Antibody variants against a TusA-related sulfurtransferase

The target is a TusA-related sulfurtransferase from Clostridium gasigenes.

Target sequence: MILIDGRGLSCPQPVVLTKKGLVEDKKGIDILVDCNTAKQNIIRYCEGVGYKVTIESKDEDILLKIRK

Starting antibody Fv, with heavy (H:) and light (L:) chains each numbered sequentially: VH: QVQLVESGGGVVQPGRSLRLSCAASGFTFDVSDDHWVRQAPGKGLEWVAVIIKDEDIKYYADSVKGRFTISRDNSKNTLYLQMNSLRAEDTAVYYCARLEIPLKPDEPWRMIWGQGTMVTVSS VL: DIQMTQSPSTLSASVGDRVTITCRASQSIRLSLAWYQQKPGKAPKLLIYKASSLVSGVPLRFSGSGSGTEFTLTISSLQPDDFATYYCQQLDTPYTFGQGTKVEIK

Backbone model:
């Protein structure tokens, strides 16, 4: 399972990286983000295309585990 | 080798329009974040616009909102900047740049710049 | 719109000096900061992204630090090739450059 680092990016970039990652591995990916806006956008996108998202907090960082 | 080449610059009167092109060779624009950055003579860099994957995510600097439009034609490997209602303060060298943010965290960012095209807006 | 303020505007230094350039953001940009080098008549070159990550091929004498609103570019031992203008850029809410720092030979 690929881990993508989406921290330190502007609001749309973590969603774009998520889309690219799911093209590379349709079974799922993990992505690390550092703001709630990125988290909400990724959840909205992933649920809209049939993935489930599990969230783990690590200090100020947010790990999203995305699985079919 | 990957290269970006800008074209379409020139001398125009205030209120007129120009369209800049940025042709890519050695790759396509379909997977990148593409930018226009300008630099007035003797001045610093000013970010102008970005188009992020799928052309449905575009941002503009406040100084150009409503006047400039960024677009990309992946079939022609070309990035565009449509500049309307030009003002003297738009006089600058315009660079296109491609930013690639890799999926793997241990891979570095890559950024490729063109050589620039000069736009002069004067009476 | 996030304003980026660099200091100093111009810096005179000798080969071998430690050079420090600072960049302040008008609001927190977390780690969303890049540093660029530009020589006259050439396009900018990306040196550092995410505040402290070096682009491949950039000499190790360059380093970046900071988070939130205060960021620093350091050249540990200035070389002749390092005389240039340096820009910071925030990448948090679209993008804004600092005004630049020209590093000149003393």
């Amino acid at each position: 399972m690929i881990l993508i680092d989406g921290r330190g990016l502007s609001c749309p970039q973590p969603v774009v990286l998520t889309k690219k990652g799911l093209v590379e591995d349709k079974k799922g990916i993990d992505i690390l983000v550092d703001c709630n806006t990125a988290k909400q956008n990724i959840i909205r996108y992933c649920e809209g295309v049939g993935y489930k998202v599990t969230i783990e907090s690590k200090d100020e960082d947010i790990l999203l585990k995305i699985r079919k | 080798q990957v290269q970006l080449v800008e074209s379409g610059g020139g001398v125009v009167q205030p209120g007129r329009s120009l369209r800049l092109s940025c042709a890519a060779s050695g790759f396509t624009f379909d997977v990148s974040d593409d930018h226009w950055v300008r630099q007035a003579p003797g001045k610093g860099l000013e970010w102008v616009a970005v188009i992020i994957k799928d052309e449905d995510i575009k941002y503009y600097a406040d100084s150009v909102k409503g006047r400039f439009t960024i677009s990309r034609d992946n079939s022609k490997n070309t990035l565009y900047l449509q500049m309307n209602s030009l003002r003297a303060e738009d006089t600058a060298v315009y660079y296109c740049a491609r930013l690639e943010i890799p999926l793997k965290p241990d891979e570095p960012w890559r950024m490729i710049w063109g050589q620039g095209t000069m736009v002069t807006v004067s009476s | 719109d996030i304003q980026m303020t660099q200091s100093p505007s111009t810096l005179s230094a000798s080969v071998g000096d430690r050079v420090t350039i600072t960049c302040r953001a008008s609001q927190s940009i977390r780690l969303s900061l890049a540093w660029y080098q530009q020589k006259p008549g050439k396009a900018p070159k990306l040196l550092i992204y995410k505040a402290s990550s070096l682009v491949s091929g950039v000499p190790l004498r360059f380093s970046g630090s900071g988070s939130g609103t205060e960021f620093t570019l350091t050249i540990s031992s200035l070389q002749p090739d390092d005389f240039a203008t340096y820009y910071c850029q925030q990448l948090d809410t679209p993008y804004t450059f600092g005004q630049g720092t020209k590093v000149e030979i003393k």

All structures and effects described here are computed predictions for the binding interface, not measurements.

What does L:L31N, in CDR-L1, do to the starting design?

Prediction: Affinity is expected to stay about the same. The leucine only grazes target G8, and the asparagine brushes R7, G8 and D34 in the target's loops. Neither makes a firm contact, which may explain the indifference. The starting design remains the baseline.

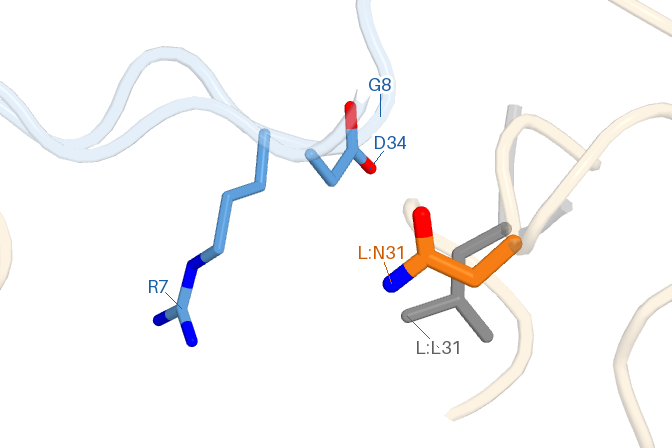
L:L31N beside target R7, G8 and D34, with the old side chain gray, the new one orange and target residues blue. These views use one predicted model apiece and draw its polar contacts as dashes; a bond that most other predictions lack is treated as absent in the text.

How does H:Y59K, in CDR-H2, compare with the baseline?

Prediction: It ranks about level and is not adopted. The tyrosine ring rests on target P12, a helix residue, whereas the lysine merely skims C11. The ring seems dispensable, perhaps because H:I52 and H:I57 also cover P12.

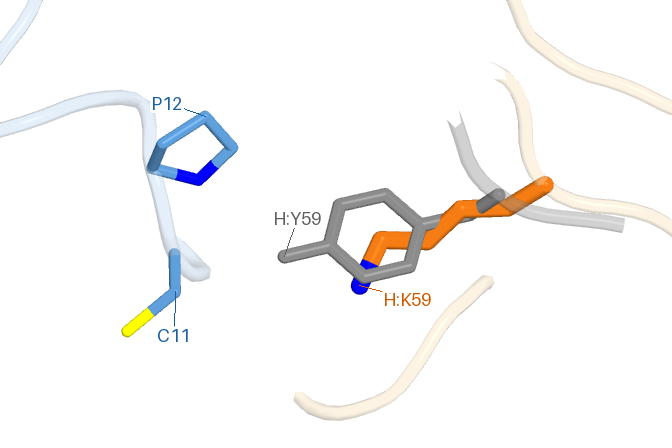
H:Y59K with target C11 and P12.

What follows from L:L31S/L:S32L in CDR-L1?

Prediction: The pair is predicted to impair binding and is dropped. In the baseline, L:S32 sits against target G8, but the variant cannot be placed on the target with confidence. Glycine lets a partner come close to its backbone, so leucine may be too large here, although the two mutations are not tested separately.

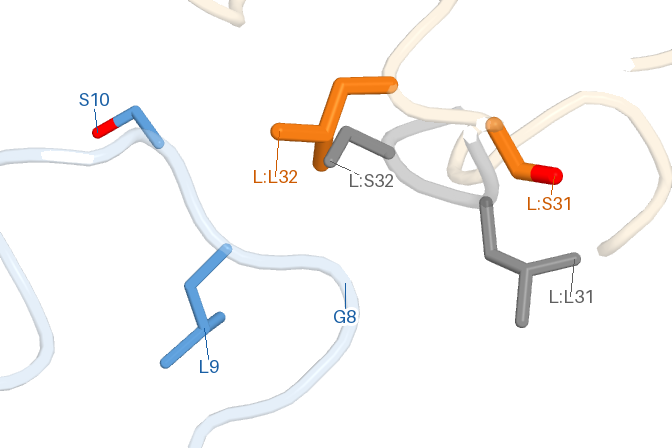
L:L31S/L:S32L near target G8, L9 and S10.

How does the same loop respond to L:R30E/L:S32E?

Prediction: This variant ranks lower, so the baseline stands. No reliable binding arrangement emerges. Originally, L:R30 lies against target D34 and forms a salt bridge with it. Glutamate would turn that attraction into repulsion, while the other glutamate would bring bulk and charge up to target G8. Either could be responsible.

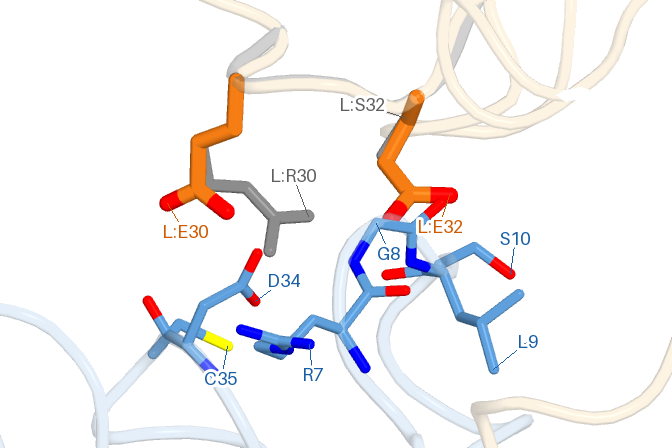
L:R30E/L:S32E laid onto the baseline's pose, near target R7, G8, L9, S10, D34 and C35.

What is the effect of H:D33E in CDR-H1?

Prediction: It is expected to reduce affinity and is not kept. The aspartate hydrogen-bonds to Q13 on a target helix, and with glutamate the model finds no convincing placement. Since the charge is unchanged, the likely problem is length: an extra methylene may push the carboxylate out of position.

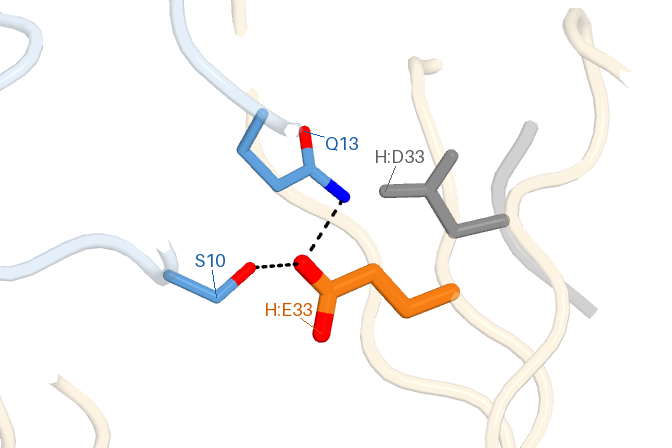
H:D33E with target S10 and Q13.

How does H:D54E/H:P105I, spanning CDR-H2 and CDR-H3, fare?

Prediction: The variant is predicted to improve binding and becomes the baseline. H:P105 makes only glancing contact with L3 and D5 on a target strand. Isoleucine packs against both and forms a backbone-to-backbone hydrogen bond with L3. Unlike proline, it has a backbone NH available for pairing with a strand. Neither residue at H:54 has a steady target contact in this comparison, so H:105 is the more plausible source of the gain, though it is not isolated.

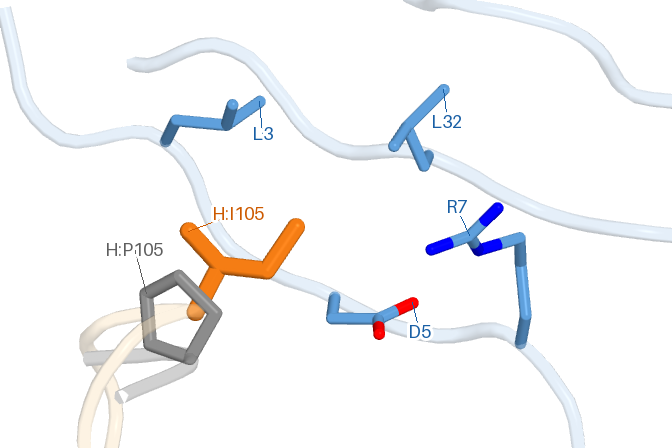
H:P105I with target L3, D5, R7 and L32.

What happens when H:K104R is added in CDR-H3?

Prediction: It ranks higher and is carried forward. The lysine scarcely reaches target L3, while the arginine lies against I2, near the target's N-terminus. Both are positively charged, so the benefit probably comes from arginine's longer reach and broad, flat tip.

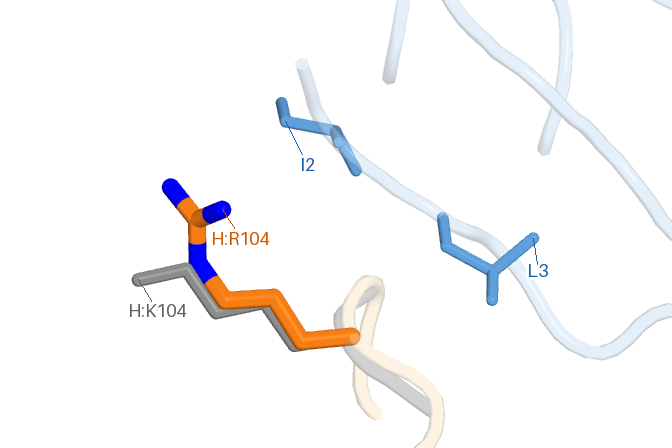
H:K104R with target I2 and L3.

Where does H:I52Y/L:L31I stand against this baseline?

Prediction: No real change in affinity is expected, and the baseline is retained. The tyrosine in CDR-H2 covers target P12 and Q13, as the isoleucine does. L:I31 fits more closely against target G8, and the L:L91 backbone gains a hydrogen bond to target S10, but H:Y59 loses its packing on P12. These shifts may offset one another or simply matter little.

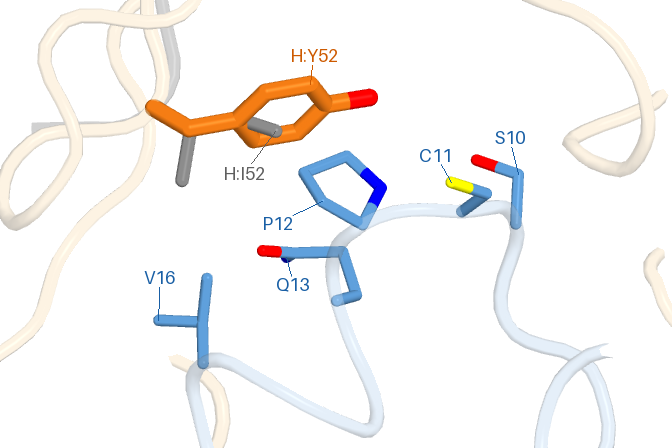
H:I52Y with target S10, C11, P12, Q13 and V16.

What comes of H:D30Y/H:L103F, in CDR-H1 and CDR-H3?

Prediction: The pair is predicted to impair binding severely and is discarded. H:30 only brushes target K20 with either side chain. H:L103 nestles against K20 and G21 on a target helix, whereas phenylalanine contacts L17 and K20. Elsewhere, H:R104 leaves target I2, and L:K50 loses a hydrogen bond to the backbone of target D5. The ring may be displacing the antibody, but this pair alone cannot assign the blame.

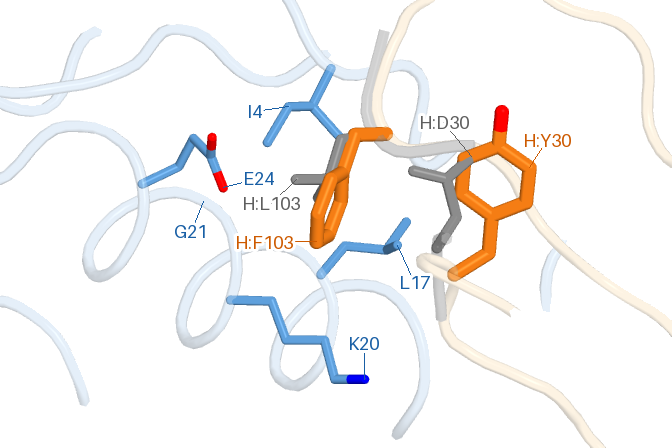
H:D30Y/H:L103F with target I4, L17, K20, G21 and E24.

What does L:S32F do in CDR-L1?

Prediction: It ranks far lower and is rejected. Replacing the serine that sits against target G8 leaves no trustworthy model of the complex. As a single mutation, it shows that this position matters in itself. Together with the leucine and glutamate variants, it suggests too little room for a large side chain.

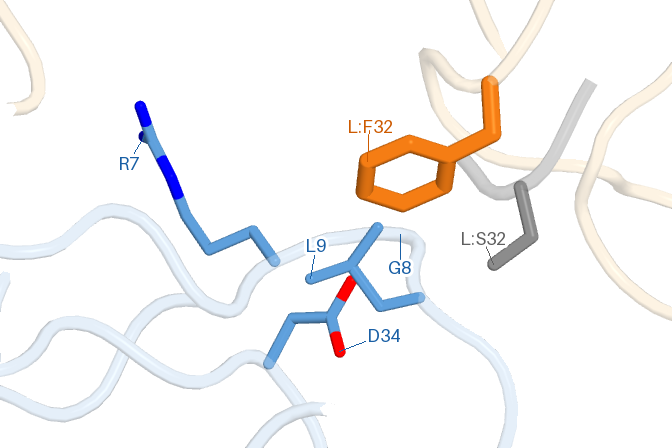
L:S32F near target R7, G8, L9 and D34.

How does H:D30N/H:E55G, in CDR-H1 and CDR-H2, affect the complex?

Prediction: Reduced affinity is expected, so neither mutation is kept. H:E55 packs against target V16 and K19 and forms a salt bridge with K19, all of which glycine gives up. H:30 still just grazes target K20, but H:K53 now lies near that like charge, and L:K50 loses its hydrogen bond to the target D5 backbone. Removing acidic residues beside a lysine-bearing helix is a plausible cause, though their shares are unresolved.

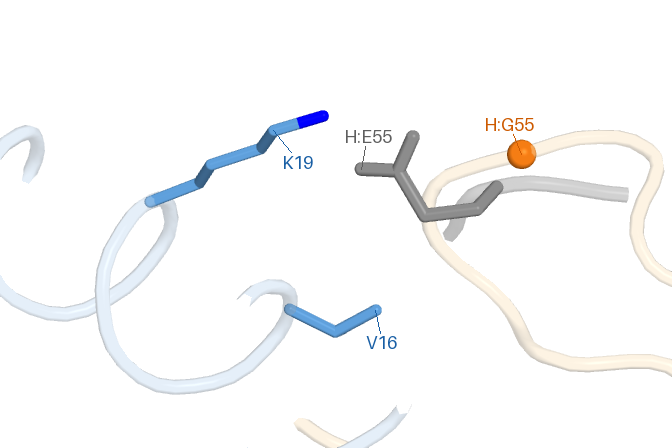
H:E55G with target V16 and K19.

What is the result of H:I105K/L:R30K?

Prediction: The variant ranks lower, leaving the baseline in place. H:K105 preserves the backbone bond to target L3 and the packing on L3 and D5, and even reaches L32, but it puts a positive charge close to R7. L:K30 hydrogen-bonds to the backbone of target D34, yet lacks the arginine's salt bridge and packing with D34 and its bond to the L9 backbone. Repulsion, the lost arginine contacts or both could explain the decline.

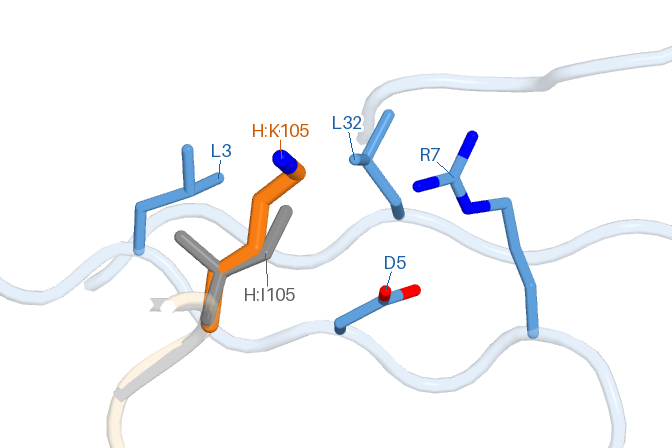
H:I105K with target L3, D5, R7 and L32.

How does H:L103F behave on its own?

Prediction: It is expected to reduce affinity sharply and is set aside. The ring contacts target I4, K20 and E24 but gives up G21. Again H:R104 comes away from target I2, and L:K50 loses its bond to the D5 backbone. This mutation is thus enough for a large predicted loss without H:D30Y. Leucine probably fits the shallow space over G21 in a way that a rigid ring cannot.

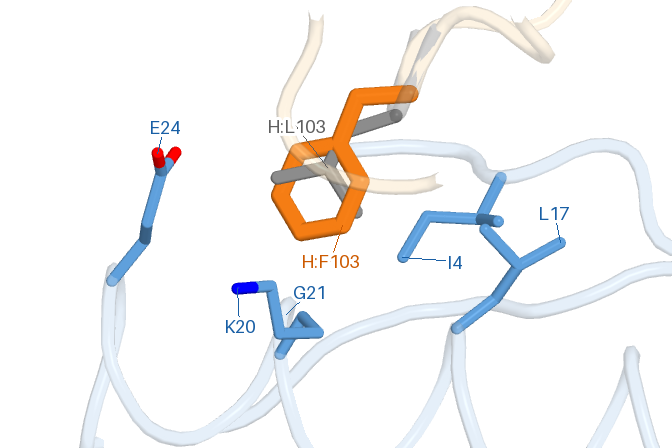
H:L103F with target I4, L17, K20, G21 and E24.

What does H:I101L/L:S32A, in CDR-H3 and CDR-L1, bring?

Prediction: The variant ranks higher and takes over as the baseline. H:I101 packs only against target L17, while leucine extends to L9 and Q13 as well. Branching farther from the backbone may help it fill this largely hydrophobic patch. L:A32 stays against target G8, consistent with a need for a small residue. L:Y95 gains a hydrogen bond to target S10, and L:K50 trades its bond to the target D5 backbone for packing on D5. The gain belongs to the pair, since neither mutation is tried alone.

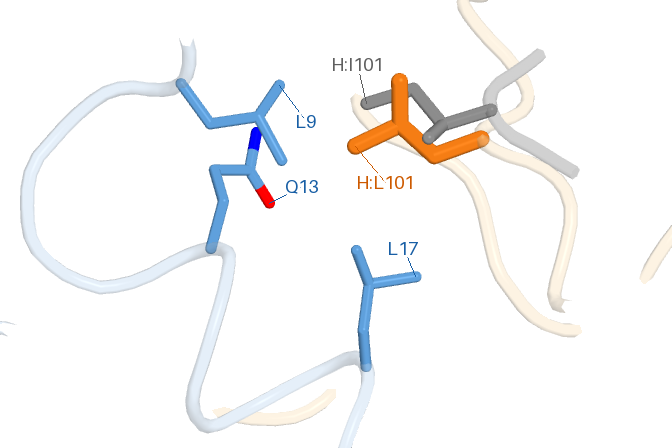
H:I101L with target L9, Q13 and L17.

What is the outcome of H:F29D in CDR-H1?

Prediction: Binding is predicted to be essentially unchanged, and the mutation is not retained. The phenylalanine has no consistent target contact. With aspartate, the backbone at this position hydrogen-bonds to target K20, while H:Y59 slips off P12. A new hydrogen bond evidently does not guarantee a higher rank.

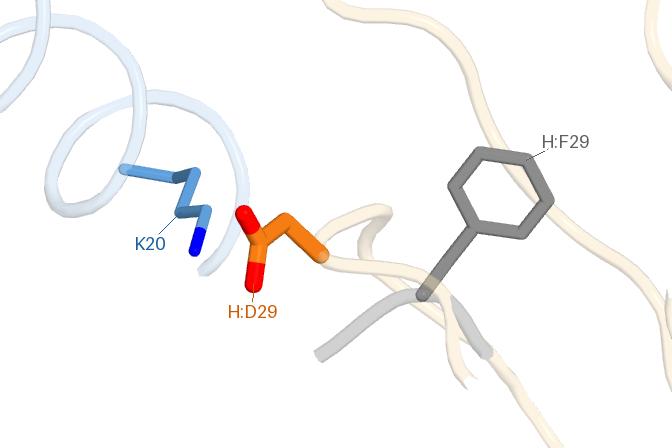
H:F29D with target K20.

How does H:P102R/H:L103Y in CDR-H3 compare?

Prediction: It ranks far below the baseline and is not adopted. The proline lightly touches target I4 and L17, whereas the arginine finds no steady partner. H:Y103 makes a backbone-to-backbone hydrogen bond with target D5 and packs against L17, K20 and E24, but leaves G21. L:Y95 also loses its bond to target S10. The result echoes the phenylalanine variants and suggests a poor fit for rings at H:103, although removing proline may also loosen the loop.

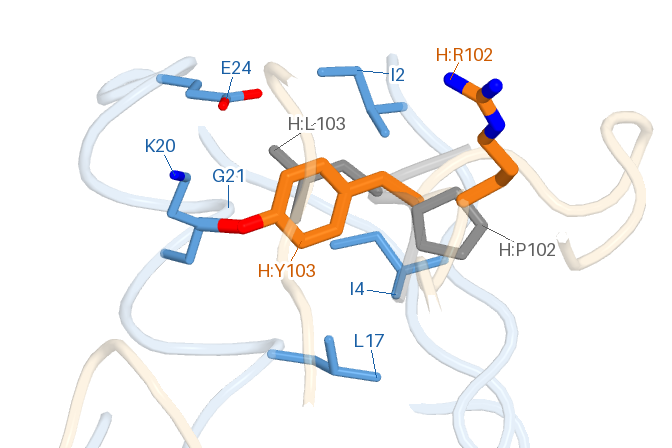
H:P102R/H:L103Y with target I2, I4, L17, K20, G21 and E24.

The best design overall carries H:D54E/H:I101L/H:K104R/H:P105I/L:S32A. It ranks far higher than the starting design, and its predicted interface is of moderate confidence.

Final sequence: VH: QVQLVESGGGVVQPGRSLRLSCAASGFTFDVSDDHWVRQAPGKGLEWVAVIIKEEDIKYYADSVKGRFTISRDNSKNTLYLQMNSLRAEDTAVYYCARLELPLRIDEPWRMIWGQGTMVTVSS VL: DIQMTQSPSTLSASVGDRVTITCRASQSIRLALAWYQQKPGKAPKLLIYKASSLVSGVPLRFSGSGSGTEFTLTISSLQPDDFATYYCQQLDTPYTFGQGTKVEIK

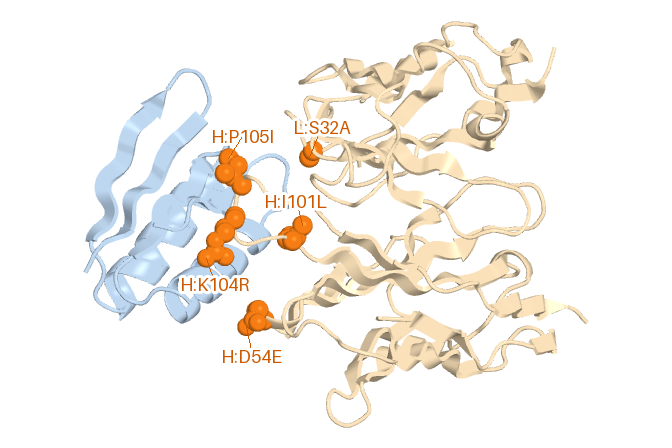
The whole final complex, with the target pale blue, the antibody pale orange and side chains that differ from the start as orange spheres.

Against this target, the predictions favor a CDR-H3 that spans the helix and the N-terminal strand. Leucine at H:101 covers target L9, Q13 and L17, with H:W109 also on L9, and leucine at H:103 fits against K20 and G21. Arginine at H:104 packs on target I2 and, in the final model, forms a salt bridge with E24. An uncharged aliphatic residue at H:105 lies along target L3 and D5, pairing its backbone with L3.

Around that core, the favored design has a short acidic side chain at H:33 for target Q13, glutamate at H:55 for K19, arginine at L:30 for D34 and lysine at L:50 for D5. A small alanine or serine at L:32 suits target G8, while L:Y95 and the L:L91 backbone hydrogen-bond to S10. H:29, H:52, H:59 and L:31 appear more tolerant.

The predictions weigh most heavily against aromatic rings at H:103 and bulk at L:32. They also disfavor lengthening H:D33 and, less certainly because the mutations come in pairs, giving up the salt bridges at H:55 and L:30 or placing a positive charge near target R7.